# Designing a nanobody against SCO1/2

The target is a SCO1/2 protein from Sphingomonadaceae, part of a family known for copper handling and cytochrome c oxidase assembly. The binder is a nanobody of 119 residues. All structures and binding outcomes here come from computation, not from measurement.

Target sequence: MNLPRIALLSLLLSLGPVLAGCDKTPPAEPPLAGSSIGGPFTLIDQQGKTVRASDFAGKYRIVYFGYTYCPDVCPVDMQNIGGGMAKLRPTDPDLARKVAVIFISLDPERDTPDVVGKFVSAFGPDIIGLTGSAKAIDAAAKEYKVFYKKAQPEGASGYLINHSNAAYLMGPQGEPIALLSADESPQAVADELRKWVQ

Starting nanobody: EVQLLESGGGLVQPGGSLRLSCAASGRTIEYFILAWFRQAPGKERELVSEIDGDDPPKYADSVKGRFTISRDNSKNTLYLQMNSLKPEDTAVYYCNAISLGHGGIGVYWGQGTLVTVSS

The site is mostly loops, including target residues P31 to I37, K145 to F147, S164 to A166 and D183. Helices add V73, D77, K142 and Y144, and strands add H163, Y168 and L179. Numbering is sequential along each chain and follows no antibody scheme. Each variant is compared with the working design, the best one so far.

1. What do L100F and V107A do in the binder's CDR3 loop? L100 rests against target K145, Y168 and L179, and V107 against target P31, L32 and L179. Predicted affinity decreases sharply, and the starting nanobody remains the working design. The variant has no reliable placement on the target. The ring may crowd its space, or alanine may leave too little hydrophobic contact.

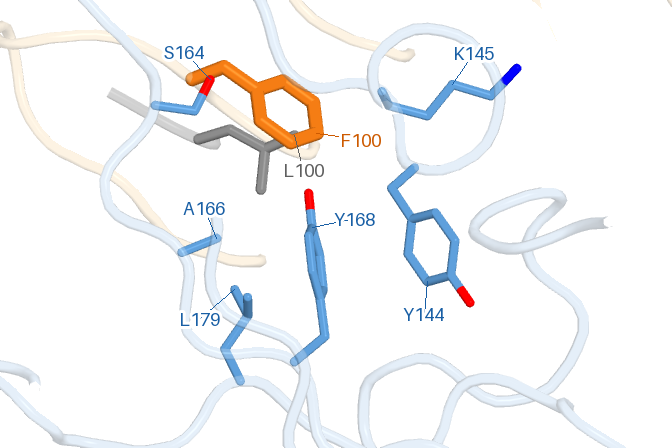
L100F near target K145, Y168 and L179, with the old side chain gray, the new one orange and target residues blue. Throughout, dashed lines are the polar contacts of just the one model drawn; the text follows the consensus of the predictions, so the two can differ.

2. How about F32L in CDR1 with K58I in CDR2? F32 has no lasting target contact, while K58 puts its positive charge near that of target K145. Predicted affinity is about the same, so neither mutation is kept. L32 makes no steady contact either, and I58 grazes target S36. The binder shifts, bringing its E44 near target E29, so it may be trading one repulsion for another.

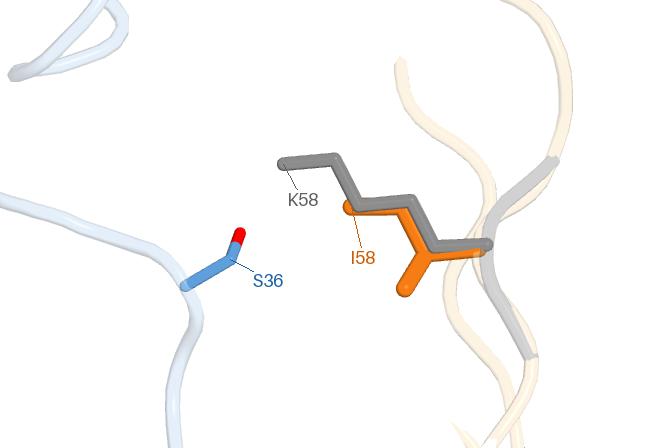
K58I beside target S36, with the old binder overlaid on the new pose.

3. What happens with D52Y and G106A? In CDR2, D52 forms a salt bridge with target K145, and in CDR3, G106 brushes target L179. There is a large decrease in predicted affinity, and both are dropped. Y52 lies against K145, A106 still only brushes L179, and binder I33 gains contact with target I37. The lost bridge or a stiffer CDR3 could matter, but these contacts do not settle it.

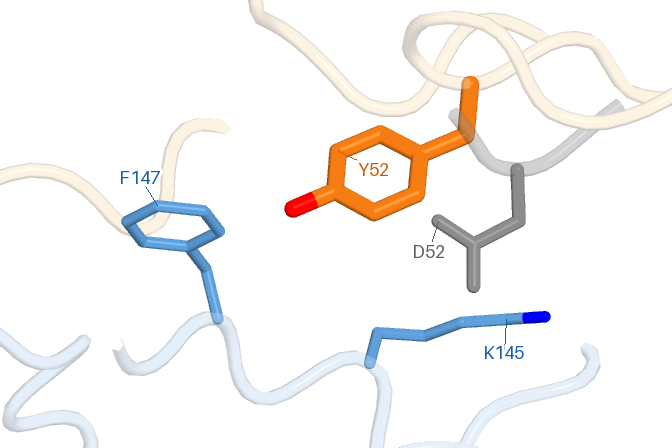
D52Y with target K145 and F147.

4. Where do G106P and V107I lead? G106 is at the edge of target L179, and V107 meets target P31, L32 and L179. Predicted affinity decreases steeply, leaving the working design as it is. No dependable binding position emerges. Proline restricts a backbone that glycine leaves free, and isoleucine adds bulk, so either could disturb this end of CDR3.

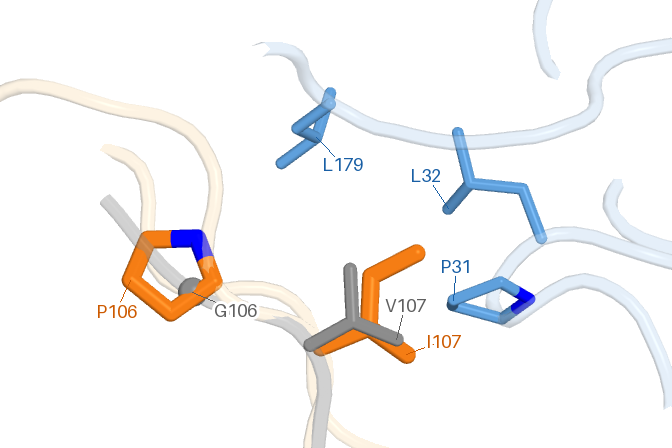
V107I and G106P overlaid on the earlier pose, near target P31, L32 and L179.

5. What comes of L100N with G101S? L100 lies against target K145, Y168 and L179, and G101 has no steady partner. Predicted affinity increases, and both mutations enter the working design. N100 hydrogen bonds to target S164, Y168 and the backbone of K145, while its own backbone bonds to those of target N165 and A166. S101 lightly touches S164 and N165, and binder D52 now leans on K145 without a salt bridge. Asparagine is close to leucine in size but can donate and accept hydrogen bonds, which probably suits this polar spot, though it is not tested alone.

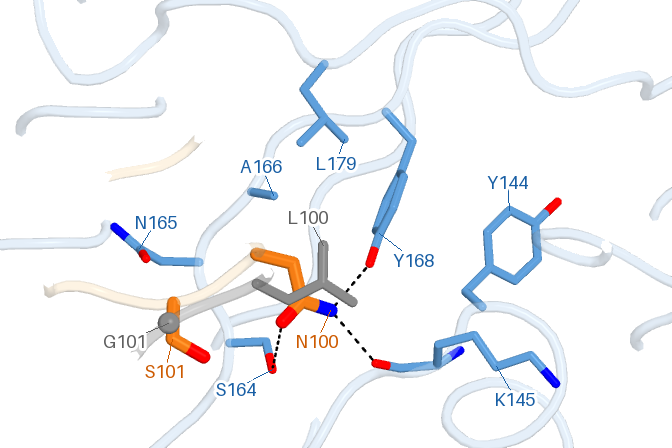
L100N and G101S among target K145, S164, N165, A166 and Y168.

6. How does the design respond to D52R and V107P? D52 sits against target K145, and V107 covers target P31, L32 and L179. The result is a large decrease in predicted affinity, so neither stays. The model cannot place the binder with confidence. Arginine would bring a positive charge toward K145, and proline could distort the base of CDR3.

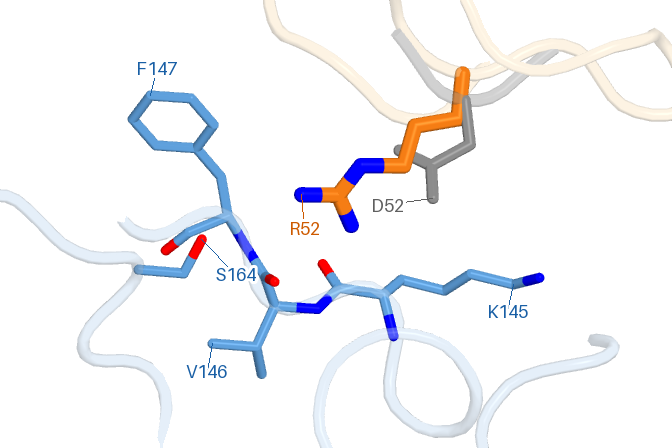
D52R overlaid on the earlier pose, with target K145, V146 and F147.

7. What about I98S and H102N, both in CDR3? I98 contacts target L32, while H102 lies against target V73 and N165 and bonds to N165 through its backbone. Predicted affinity decreases greatly, and the pair is discarded. The binding position becomes uncertain. Both replacements are smaller and polar, so they may give up useful packing.

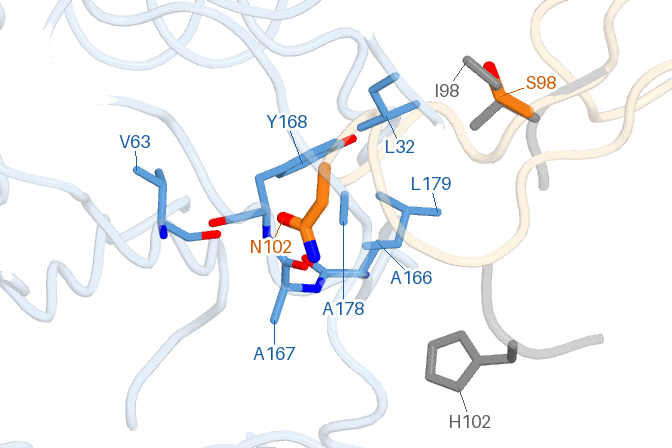
H102N and I98S overlaid on the earlier pose, with target L32, A166, Y168 and L179.

8. What is the effect of N100W and S101Y? N100 hydrogen bonds to target K145, S164, N165, A166 and Y168, and S101 skims S164 and N165. A steep decrease in predicted affinity rules the variant out. It finds no convincing fit, plausibly because such large rings cannot sit where the loop runs close to the target backbone.

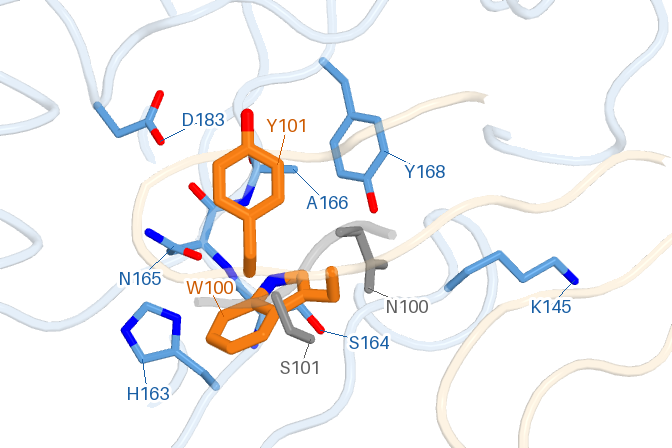
N100W and S101Y overlaid on the earlier pose, near target K145, S164, N165 and Y168.

9. How does F32L fare alongside D52F? F32 has no steady target contact, and D52 rests on target K145. Predicted affinity increases, and the working design takes both. L32 still has no partner, but F52 spreads across target K145, V146 and F147. Binder I33 and I98 reach target I37, and H102 gains a hydrogen bond to target D77. Meanwhile, binder I105, V107 and W109 lose contacts with target N165, L179 and P31, respectively. The ring's nonpolar packing is the likelier cause. The similar tyrosine in variant 3 comes with a different partner mutation and an earlier CDR3, so the two cannot be compared directly.

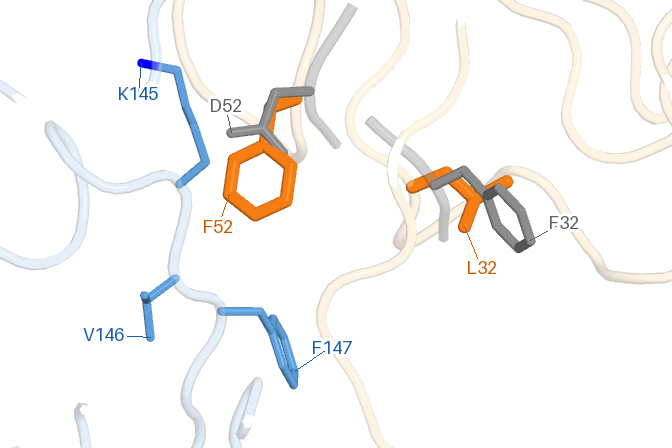
D52F and F32L, with target K145, V146 and F147.

10. And K58I together with S99N? K58 is close to the like charge of target K145, and S99, in CDR3, just reaches target L179. Again predicted affinity increases, and both are carried forward. I58 grazes target S36 and K145, N99 stays at the edge of L179, and binder I98 loses target I37. Less repulsion may help, but K58I brings no net gain in variant 2, and the contacts offer no clear explanation.

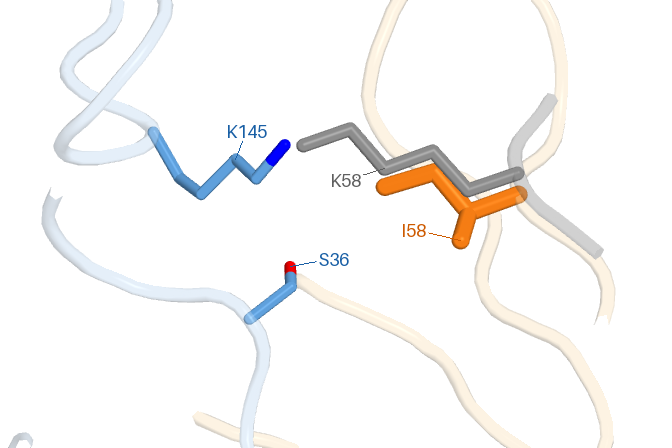
K58I near target S36 and K145.

11. What follows from D55E and I58K in CDR2? D55 forms a salt bridge with target K142, and I58 brushes target S36 and K145. Predicted affinity is essentially unchanged, so the working design keeps D55 and I58. E55 preserves the bridge and adds packing against K142, while K58 restores the like charge near K145. The effects may cancel, or both may be small.

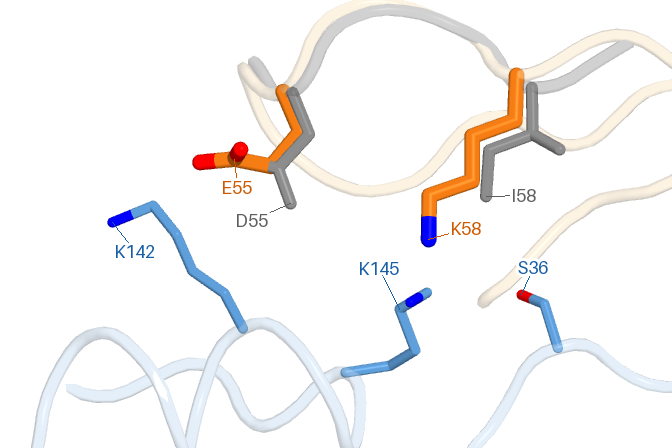
I58K and D55E with target S36, K142 and K145.

12. What do F52P and N100Q change? F52 covers target K145 to F147, and N100 bonds to target K145, S164 to A166 and Y168. Predicted affinity decreases by a wide margin, and neither is retained. P52 reaches only K145. Q100 keeps its bonds to K145, N165 and Y168 but merely rests against S164 and A166, and binder E50 loses its salt bridge with K145. Lost ring packing and an overlong amide are both plausible causes.

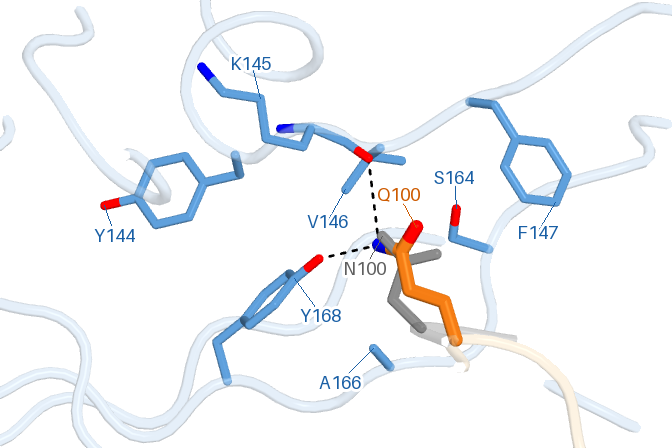
N100Q among target K145, S164, A166 and Y168.

13. How do I98Q and H102Q play out? I98 lies against target L32. H102 hydrogen bonds to target D77 and N165 and nestles against N165 and D183. The variant is set aside after a large decrease in predicted affinity. Q98 still meets L32, but Q102 holds only the backbone bond to N165. Glutamine may be a poor substitute for histidine's ring near these aspartates, or too polar a neighbor for L32.

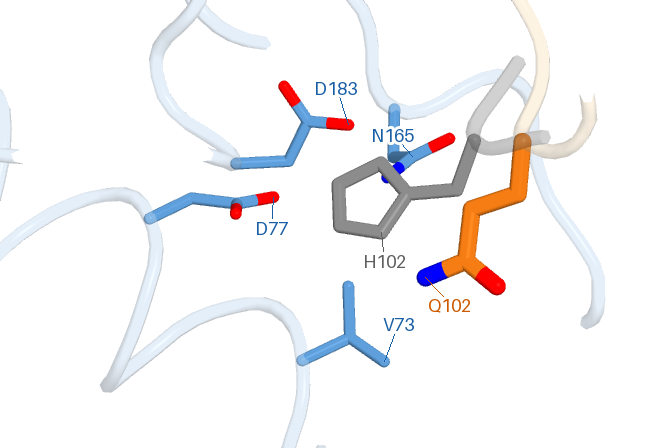
H102Q with target V73, D77, N165 and D183.

14. What if I33G is paired with N99G? I33, in CDR1, contacts target I37 and K145, while N99 skims target L179. Predicted affinity decreases sharply, and the working design stands. The model gives no trustworthy placement. Glycine removes the hydrophobic side chain at 33 and may loosen both loops.

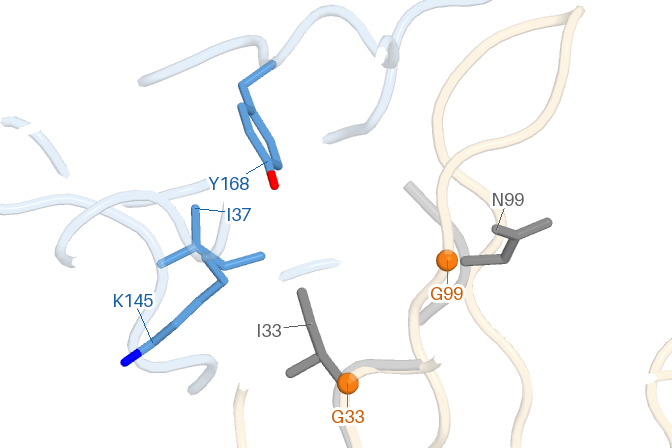
I33G and N99G overlaid on the earlier pose, near target I37, K145 and Y168.

15. Where do N100Y and S101T leave the design? N100 bonds to target K145, S164 to A166 and Y168, and S101 lightly touches target H163 to N165. Predicted affinity decreases heavily, so both are left behind. Y100 lies against target F147 and S164 but keeps only the backbone bond to N165, and T101 grazes N165. Binder I33 and I105 lose target I37 and A166, respectively. Ring packing seems unable to replace asparagine's hydrogen bonds.

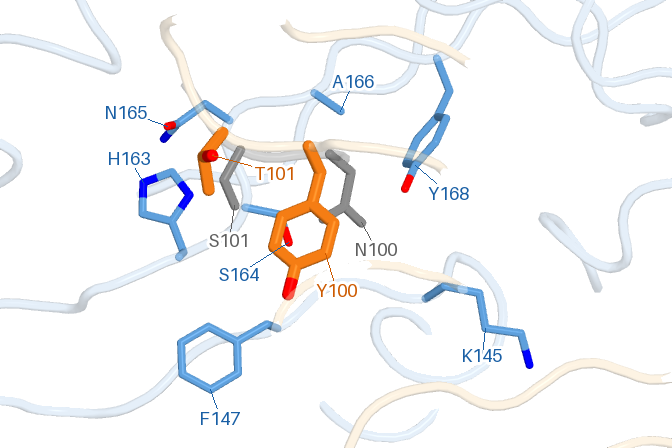
N100Y and S101T near target F147, S164, N165 and Y168.

16. What results from I98N and H102G? I98 meets target L32, and H102 engages target D77, N165 and D183. The decrease in predicted affinity is large, and neither is adopted. N98 only brushes target L32, S35 and I37, while G102 retains just the backbone bond to N165. Binder I105 also loses D183. Small contact gains elsewhere in CDR3 apparently cannot replace the original side chains.

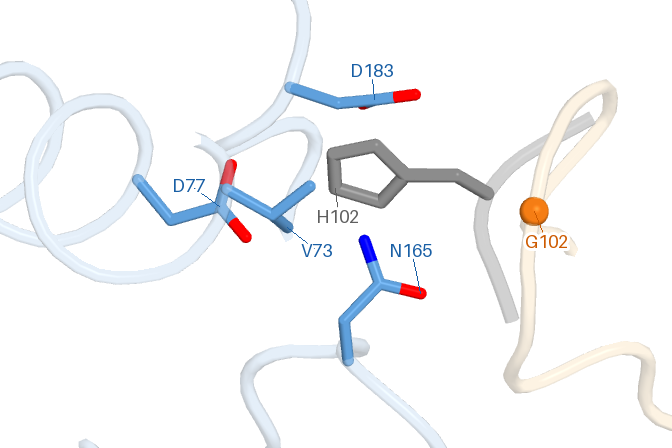
H102G with target V73, D77, N165 and D183.

17. How does N99G combine with H102K? N99 borders target L179, and H102 contacts target D77, N165 and D183. Predicted affinity decreases strongly, and the working design is unchanged. The binder shifts, G99 has no steady contact, and K102 only skims N165 and D183. Binder F52 also slips off target V146 and F147. Lysine might seem a natural partner for the aspartates, but it forms no salt bridge here, and glycine may also unsettle the loop.

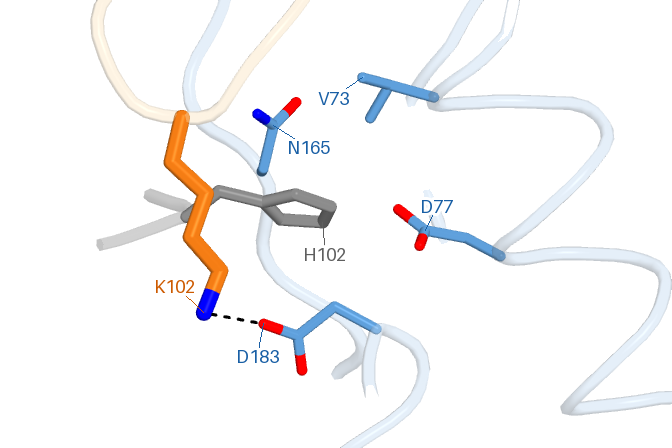
H102K with target V73, D77, N165 and D183.

The best design overall is variant 10, which carries F32L, D52F, K58I, S99N, L100N and G101S. Its predicted affinity is far higher than that of the starting nanobody, and its interface is modelled with confidence.

Final nanobody: EVQLLESGGGLVQPGGSLRLSCAASGRTIEYLILAWFRQAPGKERELVSEIFGDDPPIYADSVKGRFTISRDNSKNTLYLQMNSLKPEDTAVYYCNAINNSHGGIGVYWGQGTLVTVSS

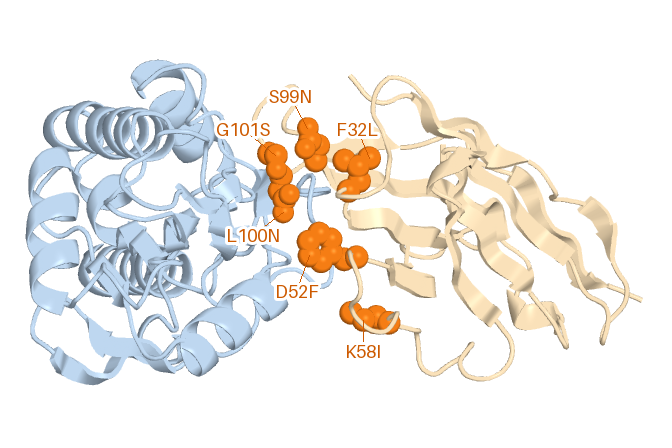
The final complex, with the target pale blue, the binder pale orange and side chains that differ from the start as orange spheres.

So what does this target want? The predictions favor a CDR3 with a compact amide at binder position 100, bonding to target K145, S164 to A166 and Y168, and a histidine at 102 by target D77, N165 and D183. They favor hydrophobic side chains around these, with I98 and V107 on target L32 and I105 on target A166 and L179.

Outside CDR3, the favored design puts F52 across target K145 to F147, Y31 on target F147 and I33 on target I37 and K145. Its acidic E50 and D55 pair with target K145 and K142. Position 58 appears tolerant, and 55 seems to accept either acid.

The predictions argue against rings or a longer amide at 100, replacing H102, polar residues at 98, arginine or proline at 52, glycine at 33 or 99, and changes at 106 or 107. Because mutations come in pairs, each of these warnings is an inference about a shared outcome.